A nanobody against the TRM112-like protein

A proline lies among the strands of the site considered here, with hydrophobic side chains, glutamates and asparagine-bearing loops around it. It belongs to the target, the eukaryotic multifunctional methyltransferase subunit TRM112-like protein, and the binder is a nanobody. All structures and outcomes come from computational modelling and scoring of the interface, with nothing measured by experiment.

Target sequence: MKLLTYNFLTSKCIRGVKVGYPLKLNIVEKKEVNADFNSEFITRMLPRLEWSAISAAATNIGSDIPSAMPADIQNDMETLQKLHHILLEVDVVEGTLECPETGRIFPINNGIPNMLLNEDEV

Starting nanobody, numbered sequentially along the chain: ELQLVESGGGLVQAGGSLTVSCAASGRTFGAVFMGWSRQAPGKERELVAVIHNSGRTFYADTVKGRFTISRDNAKNTLYLQMNSLKPEDTAMYYCAAVFTTGPPGSYWGQGTQVTVSG

Predicted structure:
């Protein structure tokens, strides 16, 4: 799972869950991958992402990023390169995603998050 | 049907050790992860440790170096060895099994109480 994908994952479909985001990410195994840096792509994607989830992902992999999105981020090449690495160059192979409200665990197995719910959970 | 039954909880002094166990029956094979979560009074449930079916593990930062998760497939039993216990480790400890196939999801036991005094 790319950490970009993590930004879109939620547990709000669980019956009675109100705060299903961000999920708590626990990494069992990750790998580094190469991706060509594209600052324009990162800049276009950022408005669609929640900085709270980016910050949570950064903490999990030991990356230091600003606590809030910089106002002039398109000219902050150092921060854009960090975001590129966090979002696109880390692949979570094995791990868990945890609902922040109920503690419901979603597995990441062979790089694939399984977000399926049982009938009694919806 | 999957059943998870925790045991081994109790009262222990700070700095002490305790092992909690989870006996699993029914749908125990095919879980991609097994693990331990805990819930202290007035707090949200916290994942403490997981073990992947490959034997790889994860620990919460609050327990790293003090807690060890293990499983015995022959006995269908999951263990959590807890060393250097602190009062903040006081919680109900829940066994979990996580599936990607059949009914996917996470399944919990009823919990075992661990109380750390002093």
């Amino acid at each position: 799972m790319k950490l970009l994908t993590y930004n879109f994952l939620t547990s709000k479909c669980i019956r009675g869950v109100k705060v299903g985001y961000p999920l708590k990410l626990n990494i069992v195994e990750k790998k580094e991958v190469n991706a060509d840096f594209n600052s324009e792509f990162i800049t276009r994607m950022l408005p669609r992402l929640e900085w709270s989830a980016i910050s949570a992902a950064a903490t999990n992999i030991g990356s230091d990023i600003p606590s809030a999105m910089p106002a002039d981020i398109q000219n902050d090449m150092e921060t854009l390169q960090k975001l590129h690495h966090i979002l696109l160059e880390v692949d979570v192979v094995e791990g868990t995603l945890e609902c922040p409200e109920t503690g419901r665990i979603f597995p990441i197995n062979n790089g694939i998050p399984n977000m399926l719910l049982n009938e009694d959970e919806v | 049907e999957l059943q998870l039954v925790e045991s081994g909880g109790g009262l222990v002094q700070a700095g002490g050790s305790l092992t909690v166990s989870c006996a699993a029956s029914g749908r125990t094979f095919g879980a991609v992860f097994m693990g331990w979560s805990r819930q202290a009074p007035g707090k949200e449930r916290e994942l403490v440790a997981v073990i992947h079916n490959s034997g790889r593990t994860f620990y919460a930062d609050t327990v790293k170096g003090r807690f060890t998760i293990s499983r015995d497939n022959a006995k269908n039993t999951l263990y959590l060895q807890m060393n250097s216990l602190k009062p903040e480790d006081t919680a109900m400890y829940y066994c979990a099994a996580v599936f990607t196939t059949g009914p996917p999801g996470s399944y919990w036991g009823q919990g075992t109480q661990v109380t750390v005094s002093g």

In the starting model, CDR1 places V32 and F33 against that proline, target P107. CDR2 reaches target E94, E29 and N26 through H52, R56 and F58, respectively. CDR3 runs over target I105 and P107 to the loop holding N114 and L116, while framework residues L47 and W108 rest on target N26 and I105.

Variant 1. F33→S, in CDR1, is predicted to be deleterious. The phenylalanine covers a broad patch made of target V28, E94, G95, T96 and P107. Serine is probably too small and polar to cover the same surface, although the variant cannot be placed reliably enough to show its contacts. The starting design is kept.

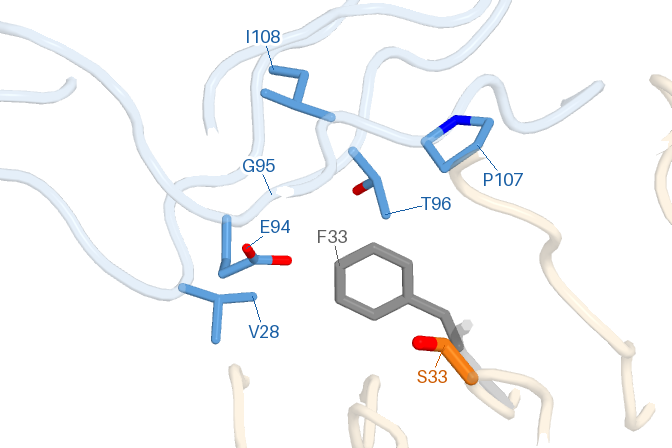
F33→S near target V28, E94, T96 and P107, overlaid on the earlier pose, with the old side chain gray, the new one orange and target residues blue. Only one of the repeated predictions is pictured each time, with dashes for its possible hydrogen bonds; the text goes by what most predictions agree on, which may be fewer bonds.

Variant 2. H52→R + S106→Q gives weaker predicted binding than the start. H52, in CDR2, lies against target E94 and hydrogen-bonds to it, while S106, in CDR3, touches target I105 and bonds to its backbone. Both replacements can donate hydrogen bonds, but their extra length may spoil the geometry. No dependable complex emerges, and the two effects cannot be separated.

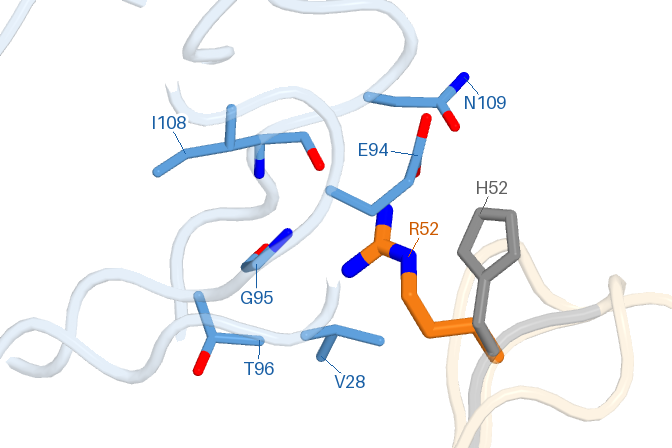
H52→R overlaid on the earlier pose, near target V28, E94, G95 and T96.

Variant 3. V32→D is inferior to the start by the score. This CDR1 valine sits against target P107 and N109. Aspartate would bring a carboxylate up to the nonpolar proline ring, where shedding water is likely to be costly. The variant's own placement is uncertain, and valine stays.

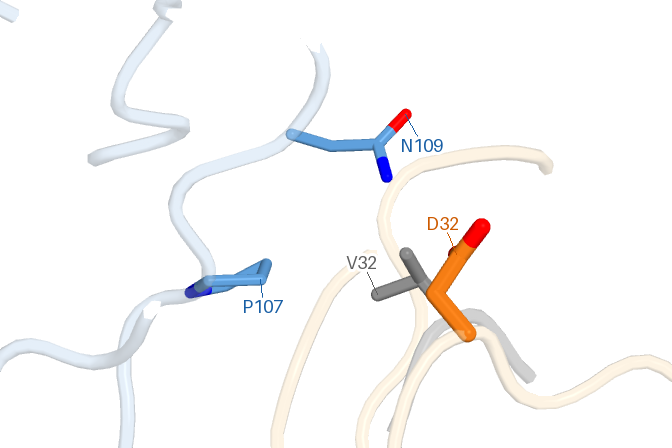
V32→D beside target P107 and N109.

Variant 4. With P103→D + G105→A, both in CDR3, predicted binding is weaker. Binder P103 only grazes target N118, as G105 does target R104, and the variant has no well-defined position on the target. Such light contacts do not explain the loss. Replacing a rigid proline and a flexible glycine together may alter the shape of the loop.

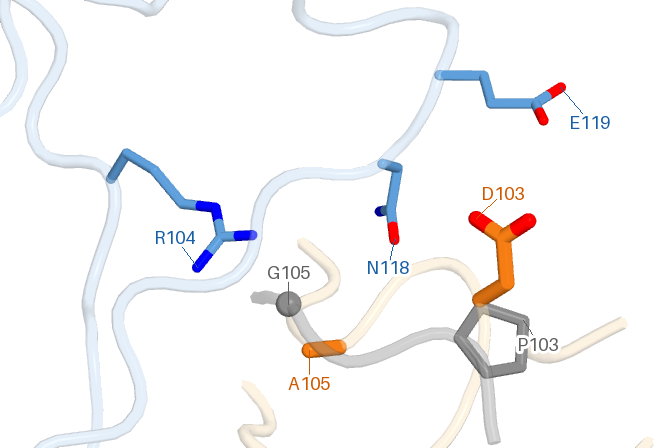
P103→D + G105→A with target R104, N118 and E119.

Variant 5. The pair F33→N + P104→N is predicted to be deleterious. It removes the aromatic ring from the patch between target V28 and P107, along with the CDR3 proline that rests on target L116. Where the asparagines would lie is unresolved. A loss of nonpolar contact is the plausible cause, in keeping with F33→S, though either change could contribute.

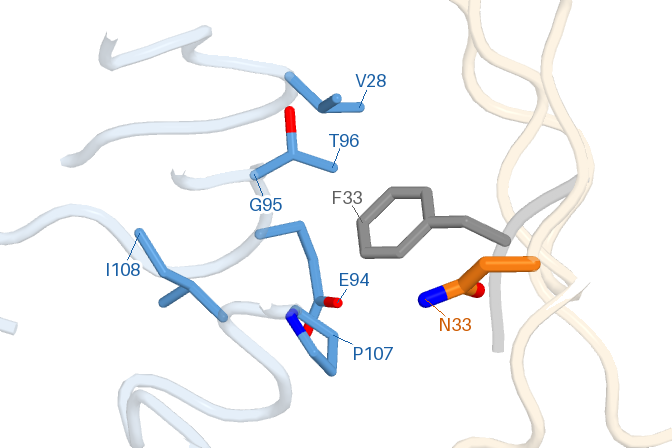
F33→N overlaid on the earlier pose, among target V28, E94, T96 and P107.

Variant 6. F99→D + P103→D is inferior by the score, so the start remains the best design so far. These CDR3 residues make only glancing contact, F99 with target P107 and P103 with target N118, which accounts for little. The variant yields no trustworthy arrangement, perhaps because the added negative charges disturb the loop itself.

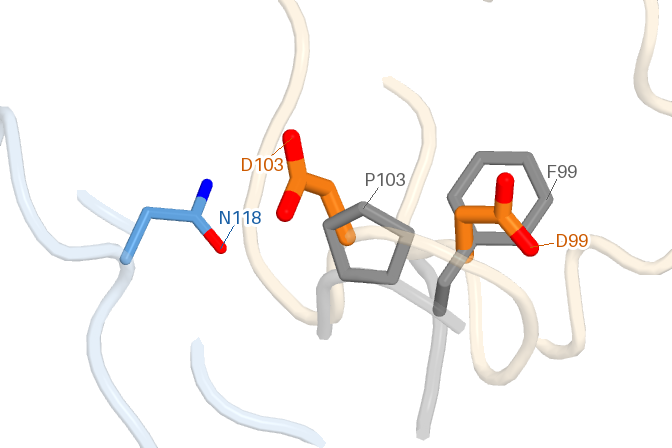
F99→D + P103→D with target N118.

Variant 7. F58→A + G105→N makes predicted binding far stronger. In CDR2, the phenylalanine that lay on target N26 gives way to an alanine that just brushes I27 and V28. In CDR3, where glycine hardly reached target R104, N105 hydrogen-bonds to that arginine and to the backbone of target L116, and its own backbone bonds to target N118. Binder W108 gains contact with target G103, while T100, P104 and S106 lose their packing on target P107, L116 and I105, respectively. An amide can both donate and accept hydrogen bonds, which makes the new network an attractive explanation, but neither change is tested alone. Both are carried forward in the best design so far.

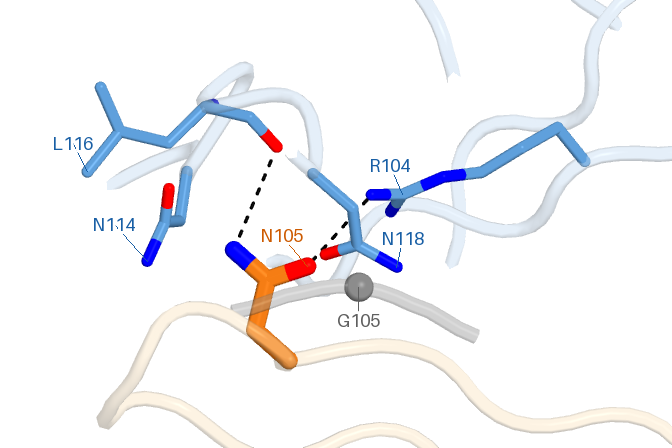
G105→N with target R104, N114, L116 and N118.

Variant 8. R56→M + T100→S is far inferior to variant 7 by the score. R56, in CDR2, lies along target V28 and E29 and forms a salt bridge with the latter, which uncharged methionine cannot do. T100, in CDR3, touches target N109 and bonds through its backbone to N114. Serine could keep that bond but lacks threonine's methyl group. Without a reliable model of the variant, the loss cannot be assigned to either change.

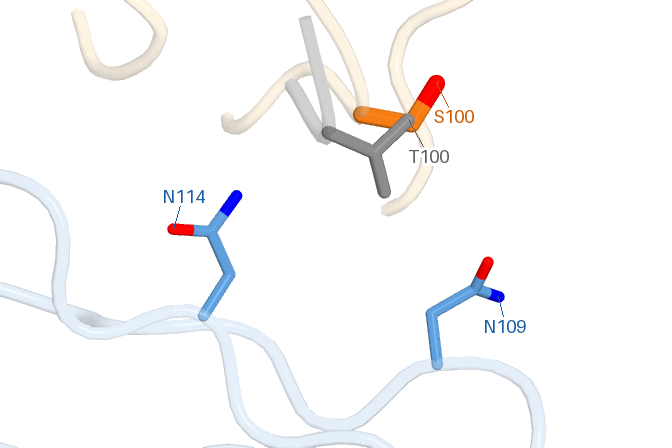
T100→S overlaid on the earlier pose, beside target N109 and N114.

Variant 9. For V32→N, predicted binding is weaker than for the best design so far. Valine fits against target P107 and N109, whereas asparagine leaves the proline and only skims N109. CDR3 picks up contacts, P103 with target L116 and L117 and P104 with target N118, but they do not compensate. Taken with V32→D, this suggests that position 32 needs a nonpolar side chain, since even an uncharged polar one fares poorly.

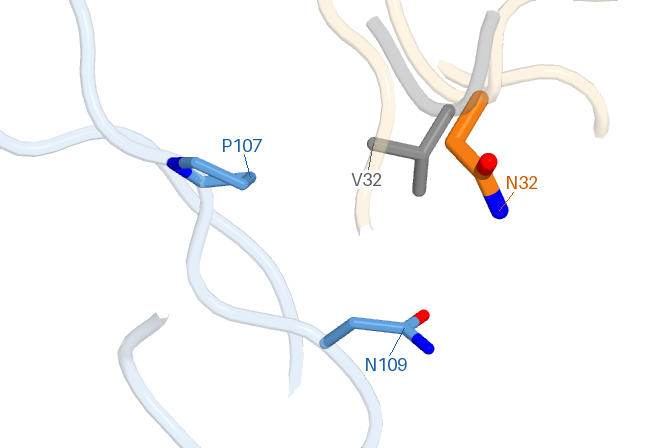
V32→N beside target P107 and N109.

Variant 10. F33→Q + H52→N is predicted to be strongly deleterious. The original rings, from CDR1 and CDR2, converge on target E94, with H52 supplying a hydrogen bond and F33 extending across to target V28 and P107. The amides probably cannot reproduce that broad, flat surface, and the modelling finds no convincing fit for them.

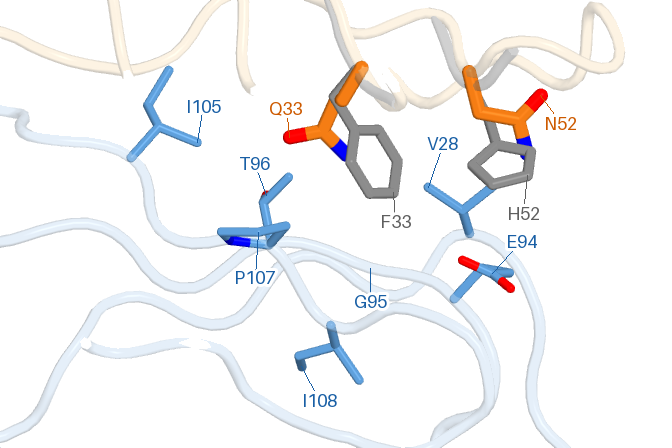
F33→Q + H52→N overlaid on the earlier pose, near target V28, E94, T96 and P107.

Variant 11. T100→Q, in CDR3, is inferior by the score. Glutamine keeps both the contact with target N109 and the backbone hydrogen bond to target N114, so the contacts leave the result unexplained. The branched threonine may be better at holding the local backbone in shape.

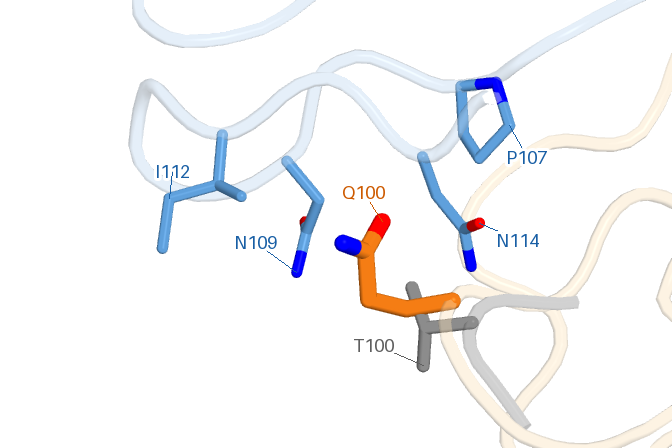
T100→Q with target P107, N109, I112 and N114.

Variant 12. S106→L is predicted to be beneficial relative to variant 7. In that design, this CDR3 serine engages the target through a backbone hydrogen bond to N118. Leucine lays its side chain against target R104, while binder W108 loses its contact with target G103. Arginine has a hydrocarbon stem beneath its charged tip, which may be why a nonpolar neighbor suits it. The change is kept, and this becomes the best design so far.

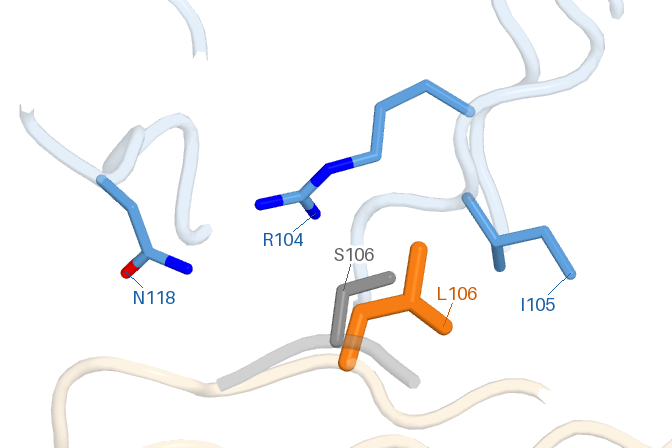
S106→L with target R104, I105 and N118.

Variant 13. V98→W leaves predicted binding far weaker than in variant 12. The valine, near the start of CDR3, nestles against target I105 and P107. Tryptophan is also hydrophobic but much larger, and the variant finds no assured seat on the target. The likely reason is that the space here is too tight for an indole ring.

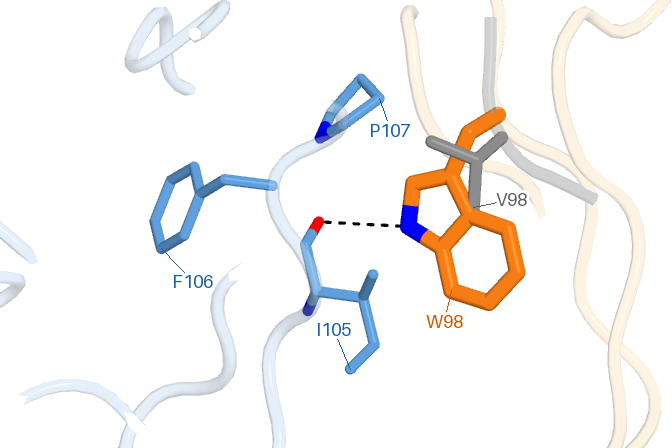
V98→W beside target I105, F106 and P107.

Variant 14. H52→R, now on its own, is predicted to be strongly deleterious. Histidine both packs against target E94 and hydrogen-bonds to it. Arginine could in principle form a salt bridge with that glutamate, yet no credible complex results. Together with variants 2 and 10, this suggests that the compact ring and the position of its donor matter more than opposite charge.

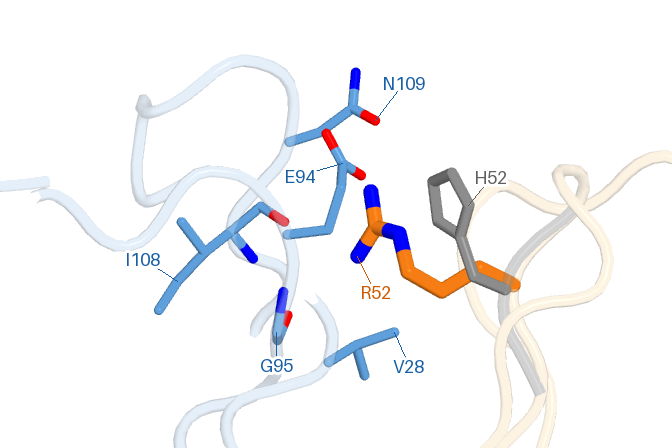
H52→R overlaid on the earlier pose, near target V28, E94, G95 and I108.

Variant 15. G102→Y is far inferior by the score. This CDR3 glycine scarcely meets target L116, so lost contact is an unlikely cause, and the tyrosine variant cannot be positioned with confidence. Glycine may permit a backbone turn that tyrosine resists, or there may be no room for the ring.

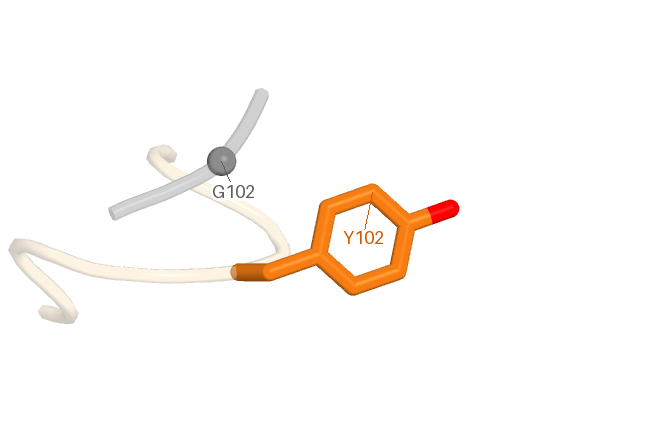
G102→Y overlaid on the earlier pose, with no target residue near enough to be drawn.

Variant 16. With F33→I, predicted binding is far weaker. Phenylalanine spans target V28, E94, G95, T96 and P107, but the isoleucine variant is modelled in a different orientation, with I33 against target M77. Hydrophobicity alone thus seems insufficient. As the variants carrying serine, asparagine or glutamine here also lose ground, the patch appears to call for the breadth of an aromatic ring.

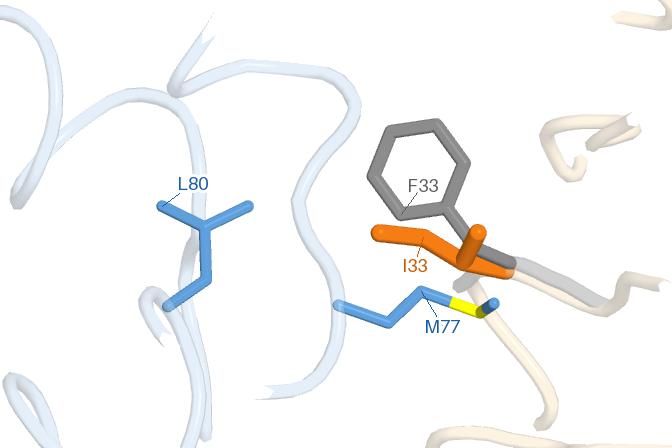
F33→I with target M77 and L80, the earlier binder overlaid on the variant's pose.

Variant 17. P103→L is superior to variant 12 by the score. The CDR3 proline rests on target N118, whereas leucine makes only light contact with L117 and N118. Elsewhere, binder T100 regains its packing on target P107. The leucine's own contacts hardly explain the gain, which may come from the loop settling differently once free of proline's constraint. The change joins the best design so far.

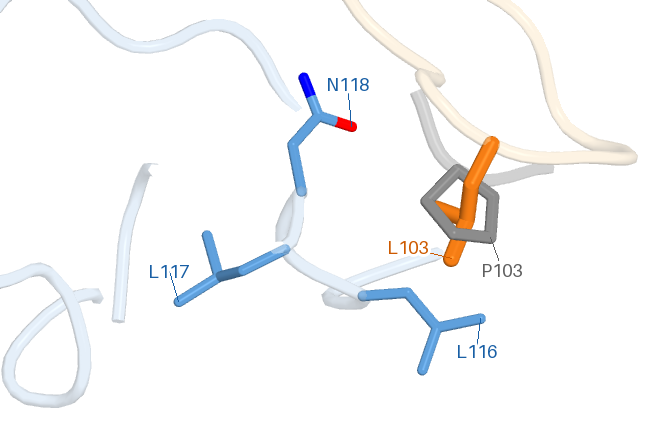
P103→L beside target L116, L117 and N118.

Variant 18. V32→A + L103→I is predicted to be strongly deleterious. Alanine loses the valine's hold on target P107 and N109 and makes no lasting contact of its own. Isoleucine sits more closely than leucine on the target loop, against L116, L117 and N118. Binder L47 also reaches target I105, and the backbones of G102 and P104 bond to target N114 and R104, respectively. However, N105 loses its hydrogen bonds to target R104, L116 and N118. The new contacts apparently do not repay what is lost at positions 32 and 105, though the share of each change is unknown.

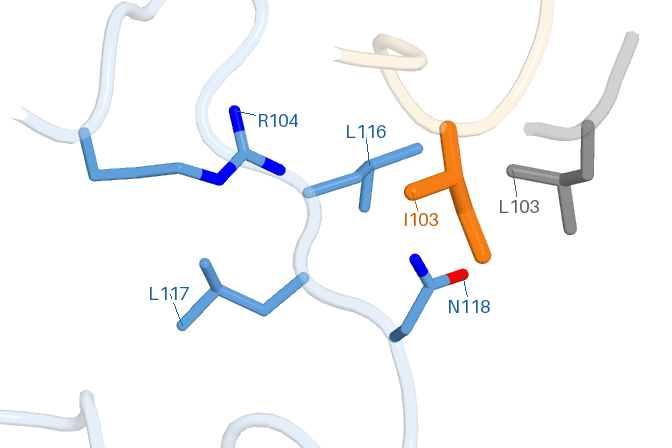
L103→I with target R104, L116, L117 and N118, the earlier binder overlaid on the variant's pose.

The best design overall is variant 17, which carries F58→A + P103→L + G105→N + S106→L. Its predicted binding is far stronger than that of the start, and its interface is modelled with confidence.

Final sequence: ELQLVESGGGLVQAGGSLTVSCAASGRTFGAVFMGWSRQAPGKERELVAVIHNSGRTAYADTVKGRFTISRDNAKNTLYLQMNSLKPEDTAMYYCAAVFTTGLPNLYWGQGTQVTVSG

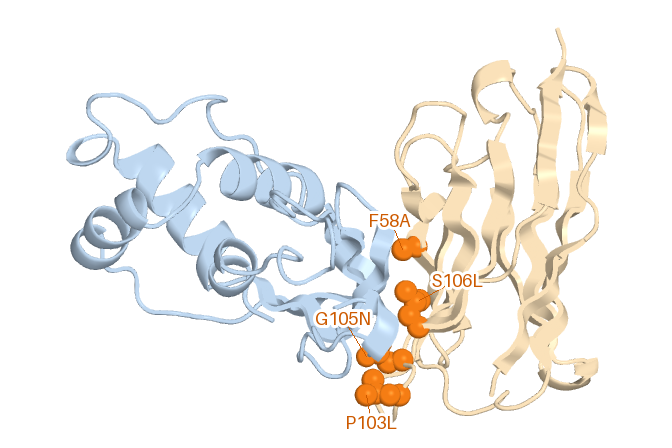
The whole final complex, with the target pale blue, the binder pale orange and the side chains that differ from the start as orange spheres.

On the target's strands, the predictions favor a closely fitted, largely nonpolar surface. The binder supplies it with an aromatic F33 over the patch from target V28 to P107, compact valines at 32 and 98 around P107, and W108 on target I105. Histidine is preferred at 52, facing target E94, and threonine at 100, beside target N109 and N114. The case for binder R56 is less clear, because it is changed only in a pair and its salt bridge is absent from the final model.

Toward target R104 and the loop from L116 to N118, the predictions favor a hydrogen-bonding asparagine at binder position 105, introduced together with alanine at 58, as well as leucines at 103 and 106 and glycine at 102. They argue against polar residues at 32, removing the ring at 33, arginine at 52, and bulky aromatics at 98 or 102. They also counsel caution over aspartates in CDR3, and over extra loop contacts that come at the expense of the hydrogen bonds of N105.